Mutations in a Minibinder Against Glutamine Amidotransferase

The target is glutamine amidotransferase: MPSALPLAIIQFETPPEAVIDRVGEQQHWFVAALGLQPGEYVVIRPDLGEALPDACSVAAAVLSGSWAMVTDHAEWSERSAAWIRSAVEQGLPLLGVCYGHQLMAYALGGRVDDNPRGWERGLQQLEMNACSASDPLLSQLPTHFSAWLSHRQSVLQPPPGAQVLAASAQDDCQIIRYTPQALSVQFHPEFTGTIMTACLQSSQNSEISSLMAHQQEPATPLQLLQTFWHQHRQASKLA

The starting minibinder is: QYYTMEDILDALSENPKLLILFVNFLNAVENDEDFSLDDPEDQAYLEKIKKIIGGVSDEDYDDFLELAQMYLDYRAQQ

Here is the predicted structure of the unmutated complex.
């Protein structure tokens, strides 16, 4: 039995087949981004009826993106929202990404709906606000950085008591801190330019995809993801 | 003068901040068919992006606006 608890990768549905064929699925993107070895993680598919993990059985969880919409209230999405509320109450470290960001906000009392400014996609610029300087994770990162975005909905109202810590031009809630252990991001720290290109091309040809070859890989989002896991994989040794 | 998308891309390739601005501009144009550099709300949106990027000189921003208008002119001819 390993001495450290695994990371739970909560994966919501799969990408379109064209994306899978080129770059795989959300679980593969997190595994690559974090350099995870077999035995260091478990994958949970609530959309296939799999049970969400007991909070005590995992060191932390990441909640993936999805091509689904939080506002559709799919059965697996509502069950996952209930699990998020329980996991947060129990102090399980959580990082929500894109759909997972929206689902966490929704679960904890926020409001999610269509982004009033439309689809935000490609390499976008984010700015952290002054409150980020005291955040235990974000204080280690640059306050201006680029990130891969691809979303049609956004958090229009954060949960009461949550801290909004970053914005883009199109979305005021790019980073939300809910508790010392729980945060979420609208952008994709697990994406590479290759993954972003595959996603853009699968939905429609756009001139944005032609610019991807000239874009540099953003560093700060990956650093955020890696720091989250590093901080919380060590916490099981301190208890 | 006739400009192509390749001409615009060539001009952008040497300046990462202009490229980022242009991607944001394209995203805005794809979301709003009536987007115009003469519209004060659209101007304010682009100025917001400029501020978030940080370190975009007035000269670089003027260069971006020129490229953005070239793109809109190109698109209108298609």
């Amino acid at each position: 039995m390993p001495s450290a608890l695994p990371l739970a990768i909560i994966q919501f549905e799969t990408p379109p087949e064209a994306v899978i064929d080129r770059v795989g699925e959300q679980q593969h993107w997190f595994v690559a981004a974090l350099g995870l070895q077999p035995g260091e993680y478990v994958v949970i598919r609530p959309d296939l009826g799999e049970a969400l993990p007991d909070a005590c059985s995992v060191a932390a969880a990441v909640l993936s993106g999805s091509w689904a919409m939080v506002t559709d209230h799919a059965e697996w999405s509502e069950r996952s929202a209930a699990w998020i509320r329980s996991a947060v109450e129990q102090g399980l470290p959580l990082l929500g990404v894109c759909y997972g960001h929206q689902l966490m906000a929704y679960a904890l009392g926020g409001r999610v709906d269509d982004n009033p400014r439309g689809w935000e996609r490609g390499l976008q610029q984010l700015e952290m606000n002054a409150c980020s300087a005291s955040d235990p994770l974000l204080s280690q990162l640059p306050t201006h950085f680029s990130a891969w975005l691809s979303h049609r909905q956004s958090v229009l109202q954060p949960p009461p008591g949550a801290q909004v810590l970053a914005a883009s031009a199109q979305d005021d809630c790019q980073i939300i801190r809910y508790t010392p252990q729980a945060l979420s991001v609208q952008f994709h720290p697990e994406f590479t330019g290759t993954i972003m290109t595959a996603c853009l091309q699968s939905s429609q040809n756009s001139e944005i995809s032609s610019l991807m070859a000239h874009q540099q890989e953003p560093a700060t989002p990956l650093q955020l993801l890696q720091t989250f896991w590093h901080q919380h994989r060590q916490a099981s040794k301190l208890a | 003068q006739y400009y192509t998308m390749e001409d615009i891309l060539d001009a952008l390739s040497e300046n990462p901040k202009l490229l980022i601005l242009f991607v944001n501009f394209l995203n805005a144009v794809e979301n709003d068919e009536d987007f115009s550099l003469d519209d004060p709300e659209d101007q304010a949106y682009l100025e917001k992006i400029k501020k978030i990027i940080g370190g975009v000189s007035d000269e670089d921003y003027d260069d971006f606006l020129e490229l953005a208008q070239m793109y809109l002119d190109y698109r209108a001819q298609q």

All structures and effects on binding described here come from computation rather than experiment.

Mutant 1. With the starting design as the baseline, changing tyrosine 45 to glutamine is predicted to impair binding. Tyr45, in the binder's third helix, lies against the target's Ala169 and Gln170 and hydrogen-bonds to the latter. The mutant cannot be placed reliably on the target, so its contacts are unknown. Glutamine can still form hydrogen bonds, which suggests that the loss of the flat ring is what matters. Tyr45 stays.

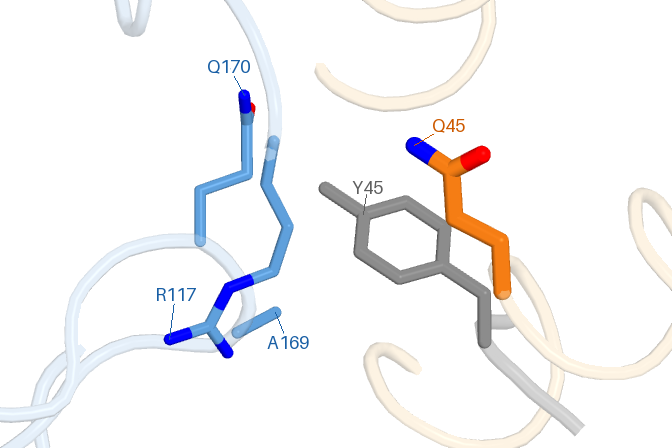
Tyrosine 45 to glutamine, with the old side chain in gray, the new one in orange, and target residues Arg117, Ala169 and Gln170 in blue. Dashes in these pictures mark polar contacts in a single prediction; the description keeps to bonds found in a majority of the models.

Mutant 2. Mutating tyrosine 45 to serine also impairs predicted binding, and the binder's placement is again uncertain. Serine keeps a hydroxyl group but is probably too short to cover the target's Ala169 and Gln170 as the ring does. The baseline is unchanged.

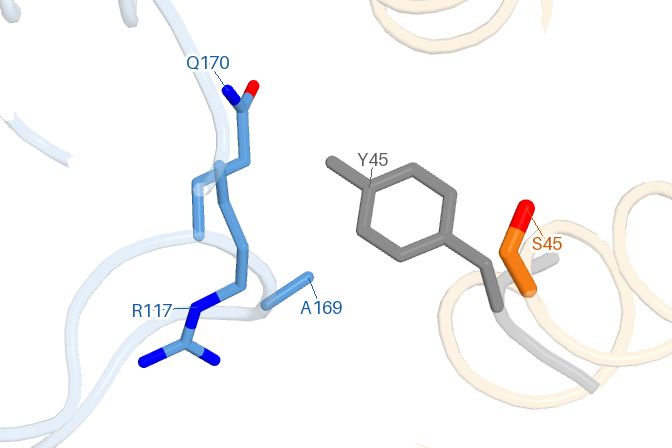
Tyrosine 45 to serine, beside target residues Arg117, Ala169 and Gln170.

Mutant 3. Isoleucine 53 to valine, in the third helix, is predicted to improve binding. Both side chains rest on the target's Gln125, so the local contact does not explain the gain. Elsewhere, binder Lys48 gains a salt bridge to target Asp172 and binder Asn27 meets target Glu120, while binder Asn24 trades its hydrogen bond with target Gln124 for packing. The smaller valine may let the helices settle differently. This mutant becomes the baseline.

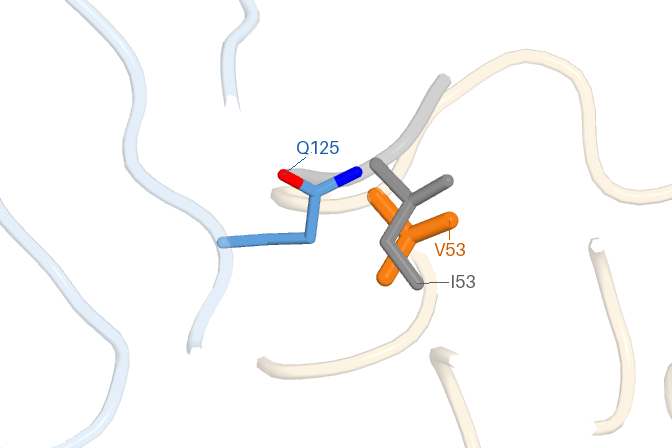
Isoleucine 53 to valine, with target residue Gln125.

Mutant 4. Asparagine 31 to leucine and lysine 51 to asparagine are together predicted to impair binding severely. Asn31, in the binder's second helix, hydrogen-bonds to Arg121 and to the backbone of Arg117 and Trp119 in a target loop, whereas binder Lys51 only grazes target His144. No dependable complex emerges for the mutant. Leucine's side chain cannot form hydrogen bonds, making it the likelier cause, though the mutations are not tested separately. Neither is kept.

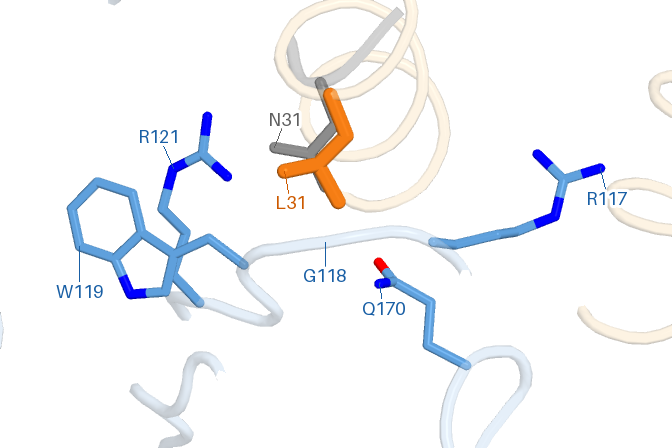
Asparagine 31 to leucine, overlaid on the baseline's pose, with target residues Arg117, Gly118, Trp119, Arg121 and Gln170.

Mutant 5. Pairing lysine 51 to arginine with isoleucine 52 to valine improves predicted binding. Where lysine made little contact, Arg51 forms a salt bridge from the third helix to Glu127 on a target strand. Val52 retains isoleucine's packing against target Gln125, Glu127 and Ser168 but gives up Leu126 and Ala169, and binder Ile49 now contacts that alanine. The new charge pair is a plausible source of the gain, although valine may contribute. Both mutations enter the baseline.

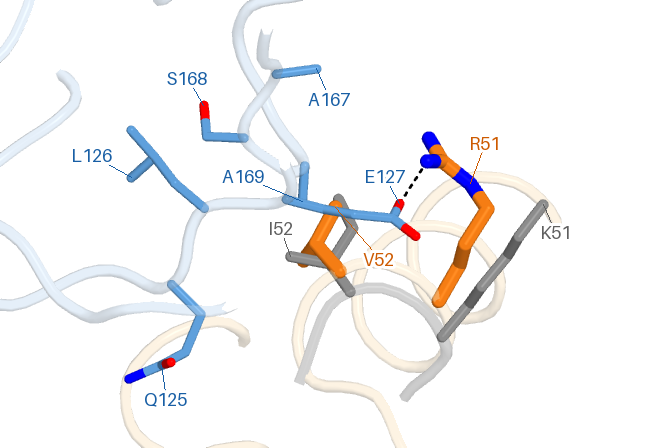
Lysine 51 to arginine and isoleucine 52 to valine, with target residues Gln125 to Glu127 and Ala167 to Ala169.

Mutant 6. Aspartate 42 to asparagine, combined with arginine 51 to leucine, is expected to impair binding greatly. In the baseline, these third-helix residues form salt bridges to the target's Arg117 and Glu127, respectively. The binder's new Asn42 finds no lasting partner, and Leu51 merely brushes target His144. Removing complementary charges probably explains the loss, but the share of each is unknown. The baseline stands.

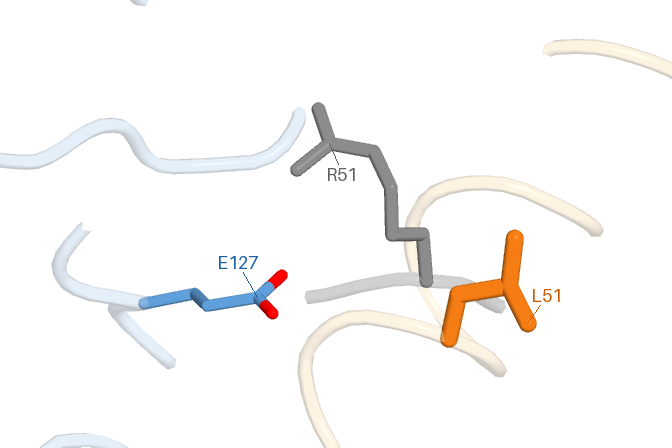
Arginine 51 to leucine, with target residue Glu127.

Mutant 7. Changing arginine 51 to isoleucine and valine 52 to lysine sharply impairs predicted binding. The mutant's position on the target is unresolved, so any explanation rests on the old contacts. Isoleucine cannot pair with the charge of target Glu127, and lysine brings a long, charged chain to the place where compact valine fitted against target Gln125, Glu127 and Ser168. Both mutations are discarded.

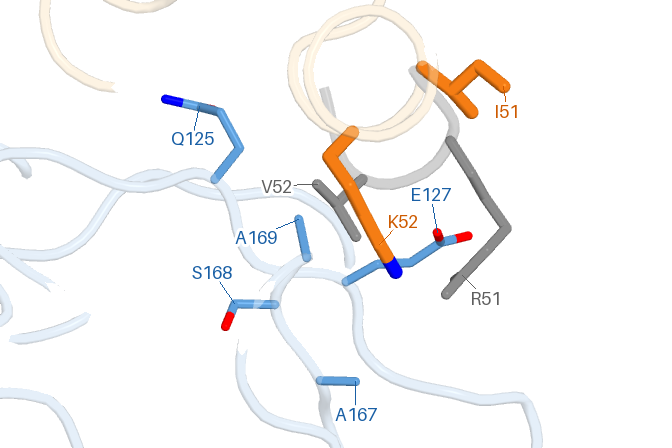
Arginine 51 to isoleucine and valine 52 to lysine, with target residues Gln125, Glu127, Ala167, Ser168 and Ala169.

Mutant 8. Leucine 26 to valine with aspartate 32 to glutamate leaves predicted binding about the same. In the second helix, Leu26 contacts the target's Asn205 and Ile208, while Val26 contacts its Ile208 and Leu211. In the following binder loop, the longer Glu32 forms a salt bridge to target Arg117, which aspartate scarcely reached. An added salt bridge thus need not bring a net gain, perhaps because of the cost of shedding water or the rearranged packing nearby. The baseline is retained.

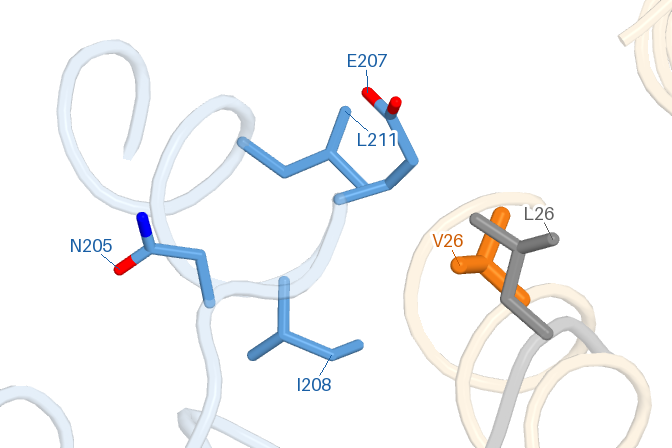
Leucine 26 to valine, with target residues Asn205, Glu207, Ile208 and Leu211.

Mutant 9. Phenylalanine 35 to isoleucine and aspartate 42 to leucine are predicted to impair binding strongly, and the resulting complex is too uncertain to interpret. Leucine cannot replace the salt bridge from binder Asp42 to target Arg117. Phe35, in a binder loop, hardly meets that arginine but might support the binder's own fold, so either mutation could be responsible. Neither carries forward.

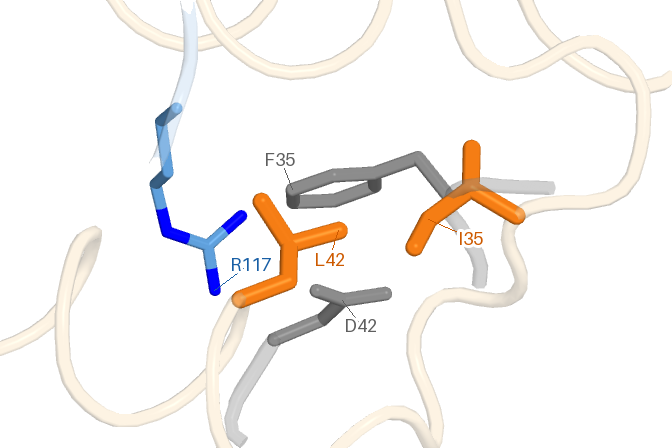
Phenylalanine 35 to isoleucine and aspartate 42 to leucine, overlaid on the baseline's pose, with target residue Arg117.

Mutant 10. With asparagine 31 to tyrosine and isoleucine 49 to leucine, predicted binding is heavily impaired. Leu49, in the third helix, sits against target Ala169 as isoleucine did. Binder Tyr31, however, loses asparagine's hydrogen bonds to the target loop and only skims its Arg121. The bulky ring seems ill suited to a site where a small amide meets the backbone, although an effect of Leu49 cannot be excluded. The baseline holds.

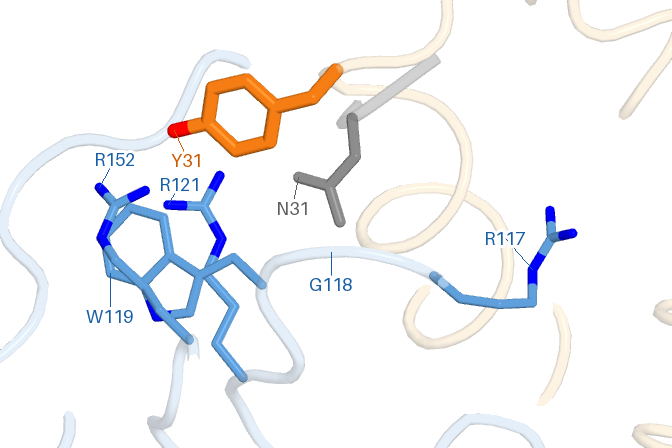
Asparagine 31 to tyrosine, with target residues Arg117, Gly118, Trp119, Arg121 and Arg152.

Mutant 11. Leucine 26 to proline together with valine 52 to serine is predicted to impair binding by a wide margin. Binder Pro26 retains little of leucine's contact with target Asn205 and Ile208, and Ser52 keeps target Gln125 but loses Glu127 and Ser168. Packing therefore thins at both sites. Proline also lacks the backbone amide hydrogen that a helix needs and may distort the second helix. Both mutations are dropped.

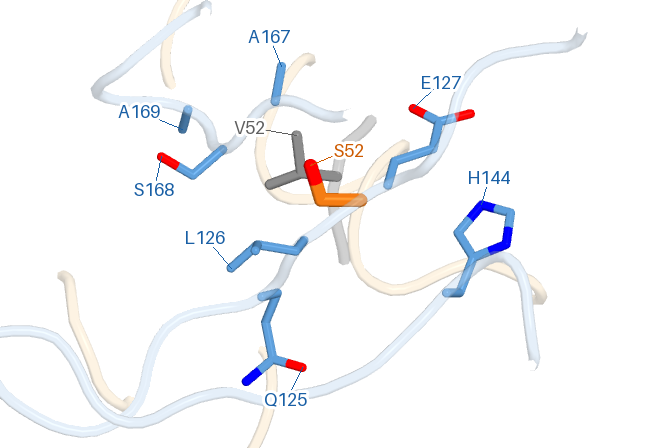
Valine 52 to serine, with target residues Gln125 to Glu127, His144 and Ala167 to Ala169.

Mutant 12. Combining asparagine 31 to histidine with valine 52 to leucine greatly impairs predicted binding. Binder His31 lies against the target's Arg117 and Gly118 and hydrogen-bonds to its Pro116 backbone, but asparagine's original bonds are gone. Binder Leu52 keeps target Glu127 and exchanges Gln125 and Ser168 for Ala169. The whole binder shifts, suggesting that one or both larger side chains do not fit the earlier arrangement. The baseline remains.

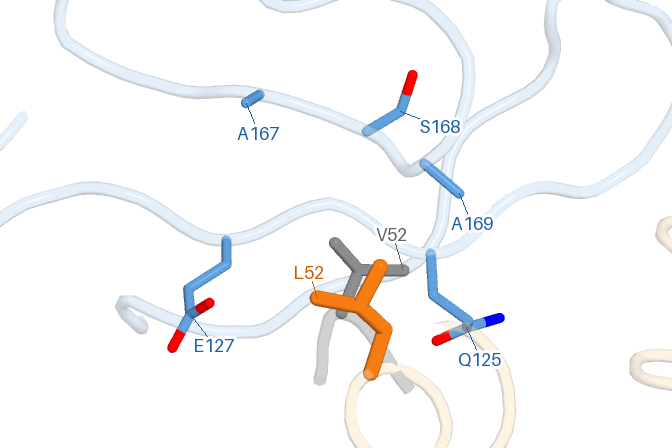
Valine 52 to leucine, with target residues Gln125, Glu127, Ala167, Ser168 and Ala169.

Mutant 13. Isoleucine 20 to glutamine and asparagine 24 to glycine, both in the second helix, are predicted to improve binding greatly. Gln20 preserves isoleucine's packing against target Gln125 and adds a hydrogen bond to it. Gly24 gives up asparagine's packing and its bond to the Gln125 backbone, leaving only a faint contact with target Gln124. The glutamine may suit this polar strand better while glycine relieves crowding, but their effects cannot be separated. Both join the baseline.

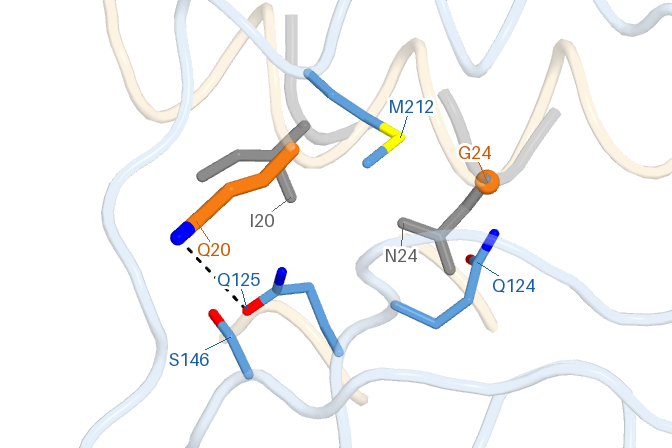
Isoleucine 20 to glutamine and asparagine 24 to glycine, with target residues Gln124, Gln125, Ser146 and Met212.

Mutant 14. Valine 23 to methionine, in the second helix, makes no appreciable difference to predicted binding. Valine touches the target only lightly, whereas methionine reaches its Leu211 and makes a backbone hydrogen bond to its Gln124. Meanwhile, binder Gln20 and Asn27 lose hydrogen bonds to target Gln125 and Gln124, respectively, so the changes may cancel. Val23 stays.

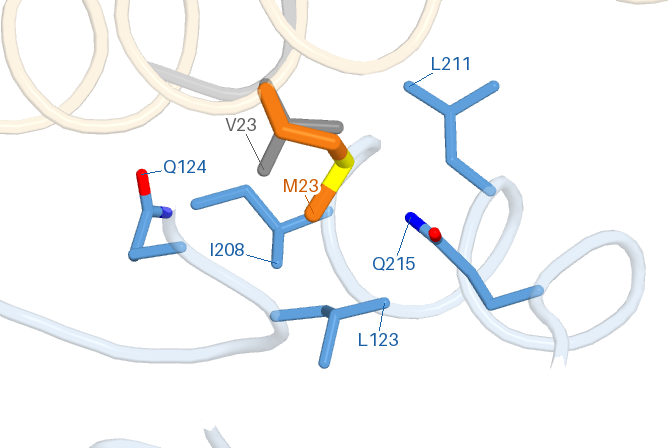
Valine 23 to methionine, with target residues Leu123, Gln124, Ile208, Leu211 and Gln215.

Mutant 15. Tyrosine 45 to histidine is predicted to leave binding essentially unchanged. Like tyrosine in this baseline, histidine rests against target Arg117, Ala169 and Gln170, and it adds a hydrogen bond to the arginine. Given the losses with glutamine and serine in the starting design, a flat aromatic ring appears to be the useful feature. Tyr45 is retained.

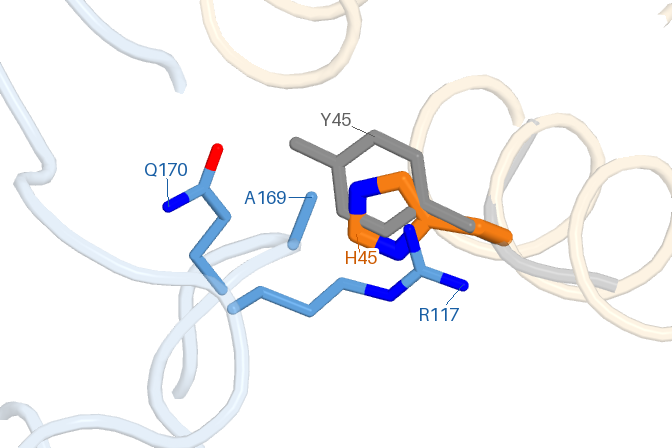
Tyrosine 45 to histidine, with target residues Arg117, Ala169 and Gln170.

The best design is mutant 13, which is predicted to bind far better than the starting design and has a confidently modelled interface. It carries isoleucine 20 to glutamine, asparagine 24 to glycine, lysine 51 to arginine, isoleucine 52 to valine and isoleucine 53 to valine.

Its sequence is: QYYTMEDILDALSENPKLLQLFVGFLNAVENDEDFSLDDPEDQAYLEKIKRVVGGVSDEDYDDFLELAQMYLDYRAQQ

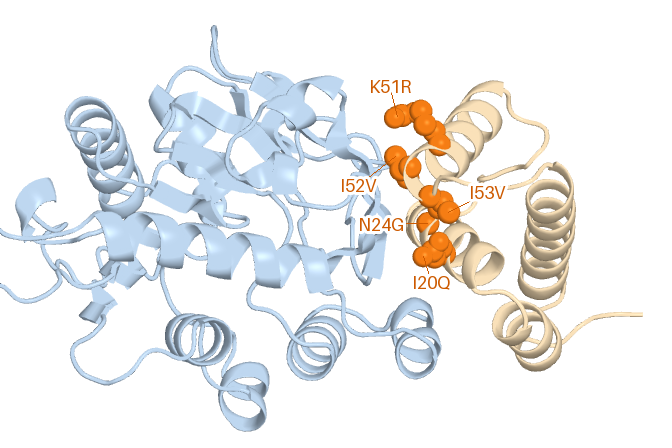
The final complex, with the target in pale blue, the binder in pale orange, and side chains that differ from the start as orange spheres.

Against this target, the predictions favor a largely polar interface beside a hydrophobic patch. On the binder's second helix, the small amides of Asn27 and Asn31 hydrogen-bond to the target loop from Arg117 to Arg121, and Gln20, accompanied by Gly24, meets target Gln125. Binder Glu30, Asp42, Lys48 and Arg51 complement the charges of target Arg121, Arg117, Asp172 and Glu127, respectively. The third helix fares best with an aromatic ring at position 45 and compact valines at 52 and 53, while binder Leu9, Leu19 and Leu26 cover the target helix around Ile208 and Leu211.

The predictions disfavor bulky or hydrophobic replacements for Asn31, loss of charge at 42 and 51, loss of the ring at 45, proline at 26, and lysine, serine or leucine at 52. Except at position 45, these warnings come from paired mutations and apply most firmly to the combinations tried.